# Tuning an antibody against holo-[acyl-carrier-protein] synthase

The target, holo-[acyl-carrier-protein] synthase from Undibacterium: MIFGIGTDIVRSARIEQALQKREGRFAEKILGPQELNAFHYRSQPHFSKAVRYLATRFAAKEALSKAMGTGFRNPLSWHGVQVLNSDNGRPIFVFGEELQAWFQSRRLSAHVTISDEHEYAVAFVVIESLDSVCQK

The starting antibody Fv, with heavy (HC) and light (LC) chains each numbered sequentially: VH: EVQLVESGGGLVQPGRSLRLSCAASGFTFSKSNMHWVRQVPGKGLEWVSGIYWYGGTSGYVKSVKGRFTISRDNAKNSLYLQMNSLRAEDTALYYCVKQGFDSSGYPYLGSWGQGTLVTVSS VL: DIQMTQSPSTLSASVGDRVTITCRASQSVYSFLAWYQQKPGKAPKFLIYKASKLARGTPSRFSGSGDGTEFSLTISSLQPDDFATYYCLELFSSPYTFGQGTKVEIK

Structure prediction before any mutation:
């Protein structure tokens, strides 16, 4: 059963502008520690790749907020979730303890997909209920 | 080649303080997350504290929280551990550790110093 | 805080044996798990991160597997250089936690 869905589209230029205005502190606001490592890694050769990385994570977390229906308030925070890649390159949510407990207590599972071009990042989130046993 | 050289260990009485130092070379210190890990002789490893390349702490093990403070000086390529109110159970070999990560941000404790021994005894 | 339970505590084996060490987390650490080798009087040596990725210089007889709460380190054919103590480490949630260690001894 689908508990909720969310999508978000973000212009890379908006993210770049936010980074320039805040002297890089915007990335620290949005990204968790492992995401910051990945962002920093991408900044070395070309800053545009770091901007795109941040745009995708911003979009994914916004989409998750919409799918949850809670907004960015307890249990969801910018640092309470990270969007990393599995071995096969697919994006996955990595939840901190509080958010992990919230999903487990409700028997929910979240899935994310991301698509990006030079100008835009799009994320789509599906939250499914593991209580999908049909009682006729 | 990564080199991490710890110093500042020694014998100290309970309730006293010590400051550990780690001199780093062979890598860009200012871009590296750093950690302290300790080991009681003949026992297992215990993570003590970490500090991000951008200066924030990643935390402290419960037994040292409020007593120990991790810090770094990027200009001197140095990592520090201020240890206050020392207890007998803080007796250990203290390792300076450089964290690495891959392009996806997955972390590992990649390079270790040889350690500096702290003995807390009456 | 996350508890890491490593088993066995001690393992006796012969050269050529297949050896498996397990590590169990009290909650999901996803793939934020690393393995270390330590010989007496030396600092730990980094072997594996991300549960299954070999560090540069780790012999191919070492492998790691697992995800979430259950992980294993396997040495496919034990060599004389492999007699040591092995530790798992979760790097998911501070404070980070080592397993208690597994000593691999000559039988």
């Amino acid at each position: 059963m689908i508990f909720g869905i969310g999508t978000d589209i973000v212009r890379s230029a908006r993210i770049e502008q936010a980074l320039q205005k805040r002297e890089g502190r915007f990335a620290e606001k949005i990204l968790g520690p492992q995401e910051l490592n990945a962002f920093h890694y991408r900044s070395q050769p070309h800053f545009s790749k770091a901007v795109r990385y941040l745009a995708t994570r911003f979009a994914a977390k916004e989409a998750l907020s919409k799918a949850m229906g809670t907004g960015f308030r307890n249990p969801l925070s910018w640092h309470g979730v990270q969007v990393l890649n599995s071995d096969n390159g697919r994006p996955i949510f990595v939840f901190g303890e509080e958010l992990q407990a919230w999903f487990q207590s409700r028997r929910l599972s979240a899935h994310v997909t991301i698509s990006d071009e030079h100008e835009y990042a799009v994320a789509f989130v599906v939250i499914e209920s593991l209580d999908s046993v049909c009682q006729k | 080649e990564v080199q991490l050289v710890e110093s500042g260990g020694g014998l100290v009485q309970p309730g006293r303080s010590l400051r550990l130092s780690c001199a780093a070379s062979g890598f860009t210190f200012s871009k590296s997350n750093m950690h302290w890990v300790r080991q009681v002789p003949g026992k297992g490893l215990e993570w003590v504290s970490g500090i991000y390349w951008y200066g924030g702490t990643s935390g402290y093990v419960k037994s040292v929280k409020g007593r120990f403070t991790i810090s770094r000086d990027n200009a001197k390529n140095s990592l520090y551990l201020q240890m206050n109110s020392l207890r007998a159970e803080d007796t250990a070999l203290y390792y300076c550790v450089k964290q690495g990560f891959d392009s996806s941000g997955y972390p590992y404790l990649g390079s270790w110093g040889q350690g500096t021994l702290v003995t807390v005894s009456s | 805080d996350i508890q890491m339970t490593q088993s066995p505590s001690t393992l006796s084996a012969s050269v050529g044996d297949r050896v498996t060490i397990t590590c169990r987390a009290s909650q999901s650490v996803y793939s934020f798990l690393a393995w270390y080798q330590q010989k007496p009087g030396k600092a730990p040596k980094f072997l594996i991160y991300k549960a299954s990725k070999l560090a540069r210089g780790t012999p191919s007889r070492f492998s790691g597997s697992g995800d979430g709460t259950e992980f294993s380190l396997t040495i496919s054919s034990l060599q004389p250089d492999d007699f040591a103590t092995y530790y798992c480490l979760e790097l998911f949630s501070s404070p980070y936690t080592f397993g208690q260690g597994t000593k691999v001894e000559i039988k």

All structures and binding effects below were predicted by computer, not measured.

## Mutant 1

HC Asn33 to Leu was paired with LC Tyr30 to Val. The asparagine had grazed target Asn37, while the tyrosine had rested on target Val94 and hydrogen-bonded to the backbone of target Phe95.

The mutant was predicted to bind far worse than the starting design, which remained the baseline. The antibody shifted, and the leucine met target His40. Valine kept the Val94 contact but lacked a hydroxyl for the hydrogen bond, possibly part of the cost.

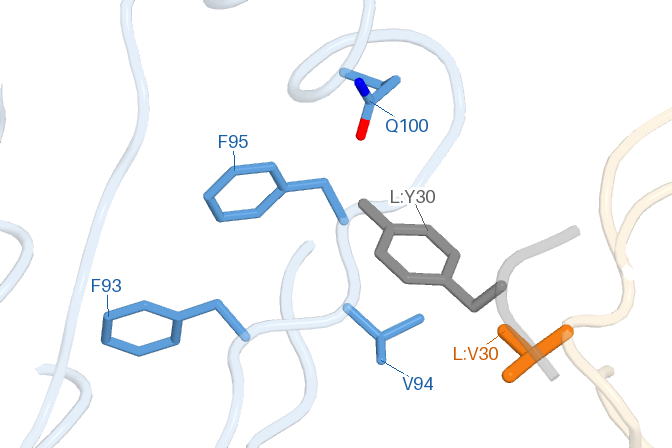
LC Tyr30 to Val near target Val94 and Phe95, with the old side chain gray, the new one orange and target residues blue. Here and below, any dashes link polar atoms that lie close in one sampled model; a bond that most other predictions lack is treated as absent in the text.

## Mutant 2

HC Lys31 to Asn changed a residue lying against target His40, and HC Asn33 to Trp enlarged one that skimmed target Asn37.

The pair was predicted to diminish binding and was dropped. HC Asn31 still met His40, and the tryptophan reached target Pro33 and Asn37. However, HC Tyr52 and Tyr54 lost target Pro33 and Leu36 respectively, suggesting that the bulky ring crowded its neighbors.

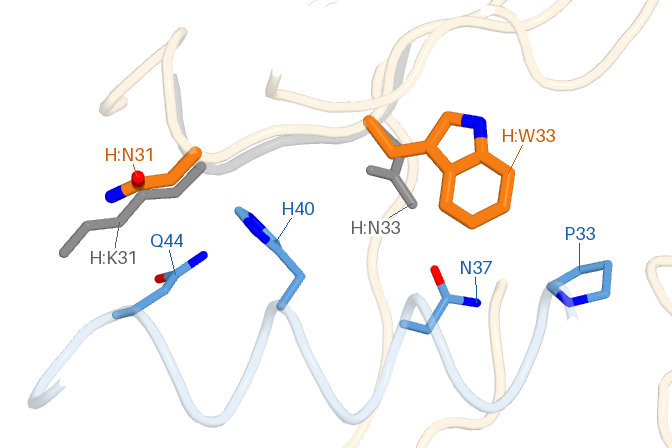
HC Lys31 to Asn and Asn33 to Trp near target Pro33, Asn37 and His40, with the old binder overlaid on the new pose.

## Mutant 3

HC Phe101 to Leu removed a ring from target Asn37 and Tyr41, while LC Phe92 to Tyr added a hydroxyl to a ring touching target Val94.

The modelled interaction got much weaker, so the baseline stood. The antibody could not be placed reliably, leaving no contacts to explain why.

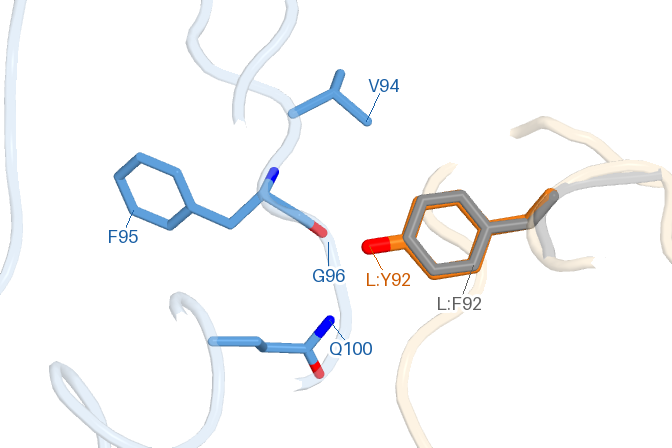
LC Phe92 to Tyr, overlaid on the baseline pose, near target Val94 and Phe95.

## Mutant 4

HC Pro107 to Gln came with LC Phe32 to Tyr. Both original residues had touched target Gln34, and the phenylalanine also reached target Leu84 and Val94.

The combination was predicted to destabilize the complex greatly and was discarded. In a shifted pose, the glutamine hydrogen-bonded to target Asn37, while the tyrosine retained only Gln34. Losing proline's rigidity or the hydrophobic contacts may have outweighed the new hydrogen bonding.

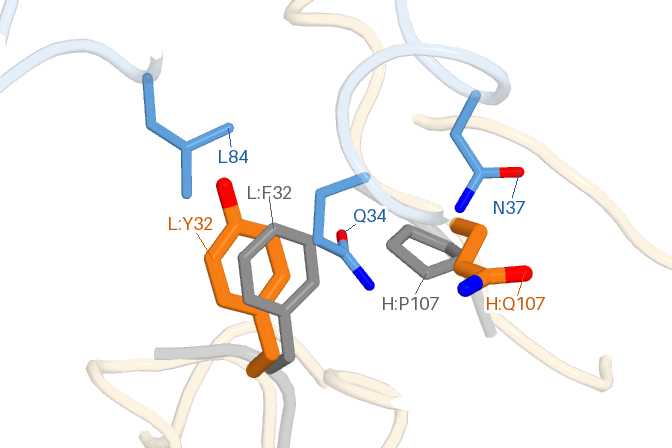
HC Pro107 to Gln and LC Phe32 to Tyr near target Gln34, Asn37 and Leu84, with the old binder overlaid on the new pose.

## Mutant 5

LC Phe32 to Tyr returned, now with HC Asn33 to Thr. The phenylalanine had contacted target Gln34, Leu84 and Val94, and the asparagine had brushed target Asn37.

This pairing was predicted to boost binding and became the baseline. The tyrosine again kept only Gln34, and the threonine just reached target His40. The antibody also moved, bringing HC Tyr52 and Trp53 onto target Leu36 and letting the HC Lys31 backbone hydrogen-bond to target Gln44. That repositioning may explain the gain, and the contrast with mutant 4 cast suspicion on HC Gln107.

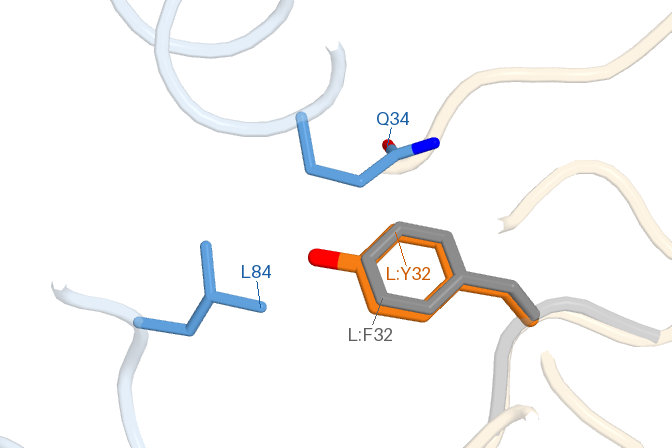
LC Phe32 to Tyr near target Gln34 and Leu84, with the old binder overlaid on the new pose.

## Mutant 6

HC Tyr54 to Trp was combined with LC Ser31 to Lys. The tyrosine had lain against target Gly24, Arg25, Glu28 and Leu36, hydrogen-bonding to Glu28. The serine had scarcely reached target Asp87.

These mutations were expected to reduce affinity and were not kept. Lysine formed a salt bridge with Asp87, but tryptophan lost Gly24, Arg25 and the hydrogen bond. The larger ring probably fitted this helical surface less well.

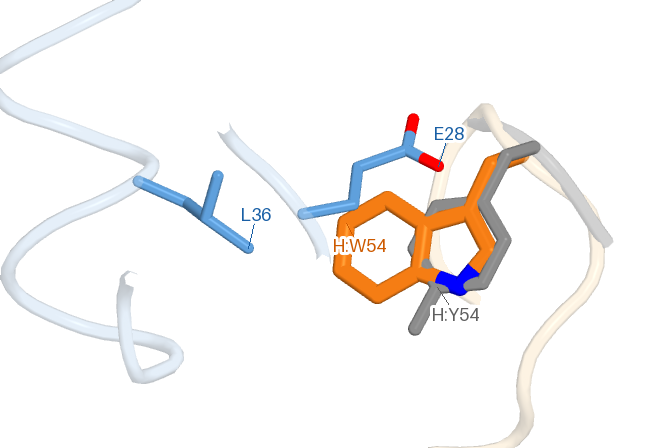
HC Tyr54 to Trp near target Glu28 and Leu36, with the old binder overlaid on the new pose.

## Mutant 7

HC Pro107 to Leu altered a residue now resting on target Asn37. LC Leu91 to Ile altered one whose backbone hydrogen-bonded to target Gln34.

The mutant was predicted to bind worse, leaving the baseline in place. Both contacts survived and so offered no explanation, though a need for proline's constrained backbone would also fit mutant 4.

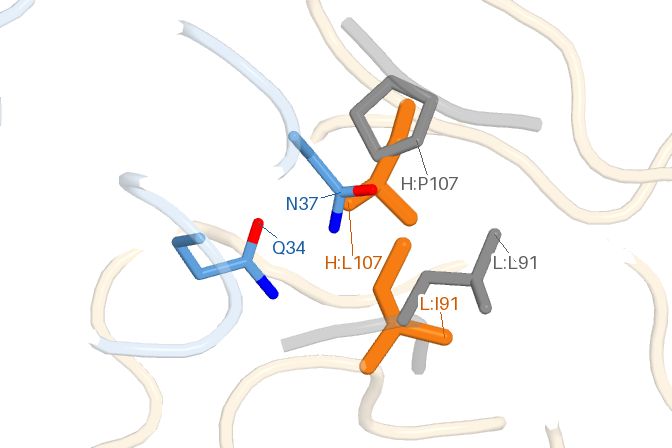
HC Pro107 to Leu and LC Leu91 to Ile near target Gln34 and Asn37.

## Mutant 8

HC Tyr54 to Phe removed the hydroxyl from a ring hydrogen-bonded to target Glu28. HC Asp102 to Ile removed a charge at the fringe of target Tyr41.

Together they were predicted to stabilize the complex, and both were carried forward. Phenylalanine still touched target Gly24, Glu28 and Leu36, while isoleucine remained peripheral. The hydrogen bond was apparently dispensable. Either mutation might have lowered the cost of shedding water at the interface.

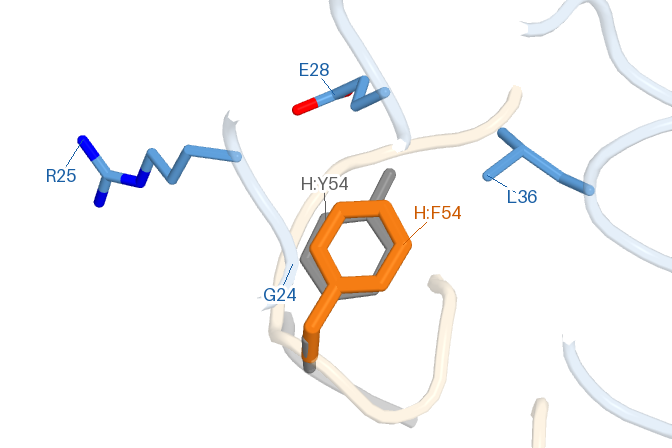
HC Tyr54 to Phe near target Gly24, Arg25, Glu28 and Leu36.

## Mutant 9

Next came LC Phe92 to Trp and LC Pro95 to Lys. The phenylalanine had leaned on target Gln34 and made a backbone hydrogen bond to it. The proline had no consistent target contact.

The modelled interaction got stronger, making this the new baseline. Tryptophan preserved both Gln34 interactions and extended to Leu84 and Val94 on the target's strands, while lysine found no stable partner. Elsewhere, LC Ser94 met target Pro33. Covering more hydrophobic surface was a plausible benefit, but neither mutation was tested alone.

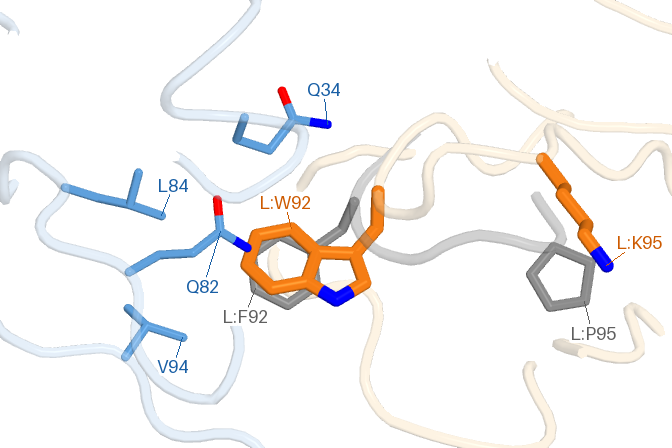
LC Phe92 to Trp and Pro95 to Lys, with target Gln34, Leu84 and Val94.

## Mutant 10

HC Thr33 to Asn and LC Trp92 to Phe restored two starting residues. The threonine had grazed target His40, and the tryptophan had spanned target Gln34, Leu84 and Val94.

Predicted binding was essentially unchanged, and the baseline stayed. Asparagine made only glancing contacts, and phenylalanine held Gln34 alone. Tryptophan's extra reach therefore seemed unnecessary, unless the other reversion compensated.

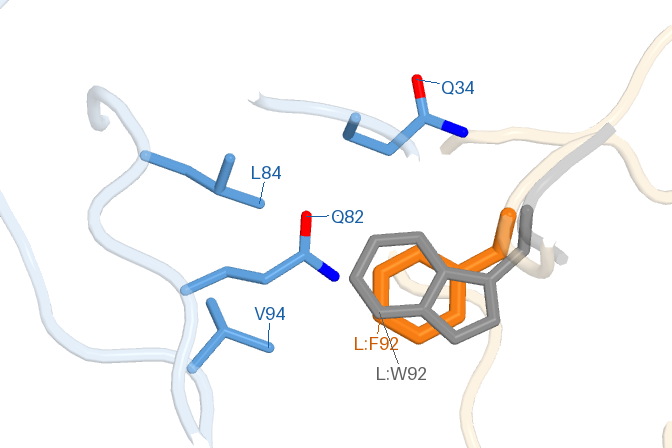
LC Trp92 to Phe near target Gln34, Leu84 and Val94.

## Mutant 11

LC Leu91 to Met accompanied LC Ser94 to Thr. The leucine's backbone had hydrogen-bonded to target Gln34, and the serine had touched target Pro33.

The mutant was predicted to bind about as well and was not adopted. Both contacts persisted, probably because the changes were conservative and the hydrogen bond did not involve the LC side chain.

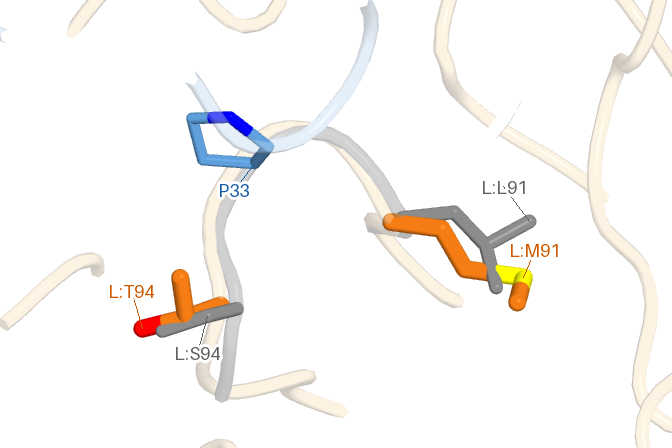
LC Leu91 to Met and Ser94 to Thr, with target Pro33.

## Mutant 12

HC Gly105 to Lys added a side chain where glycine had skirted target Asn37, Ala38 and Tyr41. LC Tyr30 to Ile replaced a ring lying on target Val94.

The pair was expected to reduce affinity sharply and was rejected. Lysine only brushed target Gln34, Asn85 and Ser86, isoleucine hardly reached Val94, and HC Trp53 and Phe54 lost target Leu36 and Arg25 respectively. As in mutant 1, a branched aliphatic residue may have substituted poorly for tyrosine, though losing glycine could also have mattered.

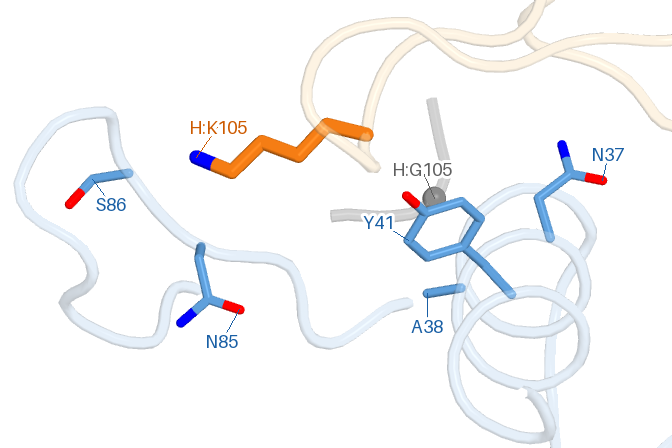
HC Gly105 to Lys near target Asn37, Tyr41, Asn85 and Ser86.

## Mutant 13

HC Phe101 to Tyr was tried with LC Trp92 to Phe. The HC ring had sat against target Asn37, His40 and Tyr41, and the LC ring against target Gln34, Leu84 and Val94.

The modelled interaction stayed about level, so the baseline was retained. Tyrosine kept the packing and added hydrogen bonds to Asn37 and His40. LC Phe92 kept Val94 and its backbone bond to Gln34, while LC Tyr32 picked up Leu84. Preserving the six-membered ring at HC 101 likely mattered more than adding polar bonds.

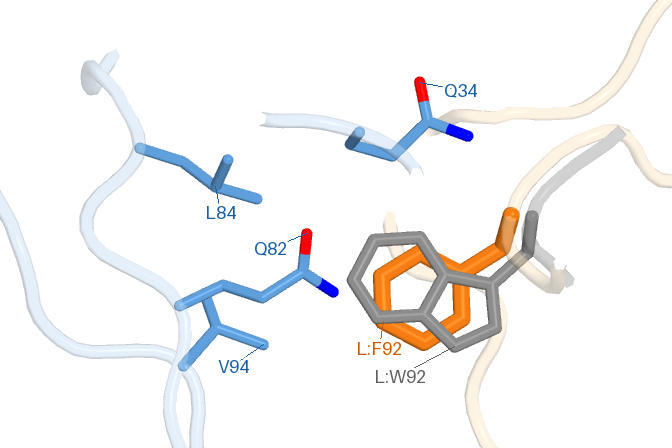
LC Trp92 to Phe beside target Gln34, Gln82, Leu84 and Val94.

## Mutant 14

HC Phe101 to His was joined by HC Gly105 to Asn. The phenylalanine had covered target Asn37, His40 and Tyr41, with the glycine lightly touching the same helix.

These mutations were predicted to diminish binding greatly and were set aside. Histidine lost His40, and asparagine merely skimmed target Gln34 and Asn85. HC Trp53 and Phe54 lost the same contacts as in mutant 12, hinting that replacing glycine disturbed the fit, although the smaller, more polar ring may have contributed.

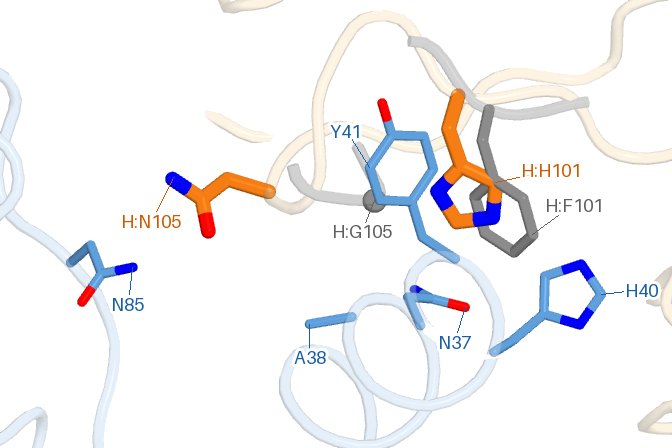
HC Phe101 to His and Gly105 to Asn near target Asn37, His40, Tyr41 and Asn85.

## What the predictions favored

The best design was mutant 9, predicted to bind far better than the start. It carried HC Asn33 to Thr, Tyr54 to Phe and Asp102 to Ile, plus LC Phe32 to Tyr, Phe92 to Trp and Pro95 to Lys.

Its sequence: VH: EVQLVESGGGLVQPGRSLRLSCAASGFTFSKSTMHWVRQVPGKGLEWVSGIYWFGGTSGYVKSVKGRFTISRDNAKNSLYLQMNSLRAEDTALYYCVKQGFISSGYPYLGSWGQGTLVTVSS VL: DIQMTQSPSTLSASVGDRVTITCRASQSVYSYLAWYQQKPGKAPKFLIYKASKLARGTPSRFSGSGDGTEFSLTISSLQPDDFATYYCLELWSSKYTFGQGTKVEIK

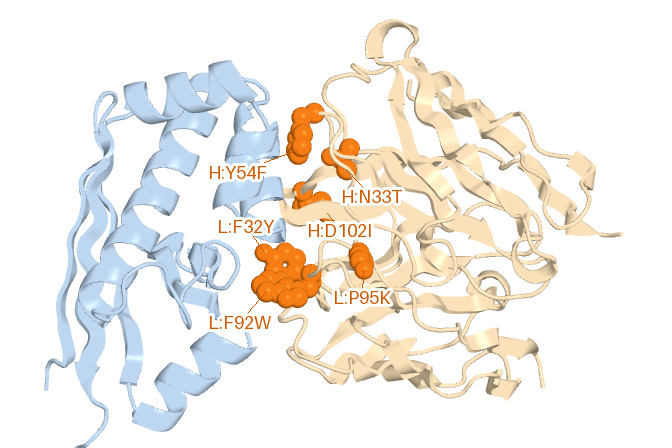
The final complex, with the target pale blue, the antibody pale orange and mutated side chains as orange spheres.

The predictions favored aromatic side chains along the target's helices: HC Tyr52 and Trp53 on target Leu36, HC Phe54 by target Gly24 and Glu28, and Phe or Tyr at HC 101 over target Asn37, His40 and Tyr41. On the target's strands, they favored LC Tyr30 against target Val94, with Trp or Phe at LC 92. Hydrogen bonds linked HC Gln99 to target Asn37, the HC Lys31 backbone to target His40 and Gln44, and the LC 91 and 92 backbones to target Gln34.

Because mutations came in pairs, the cautions remained inferences. The predictions favored keeping HC Gly105 and Pro107, with a small polar residue at HC 33. They argued against Leu or Trp at HC 33, Trp at HC 54, Leu or His at HC 101, and Val or Ile at LC 30.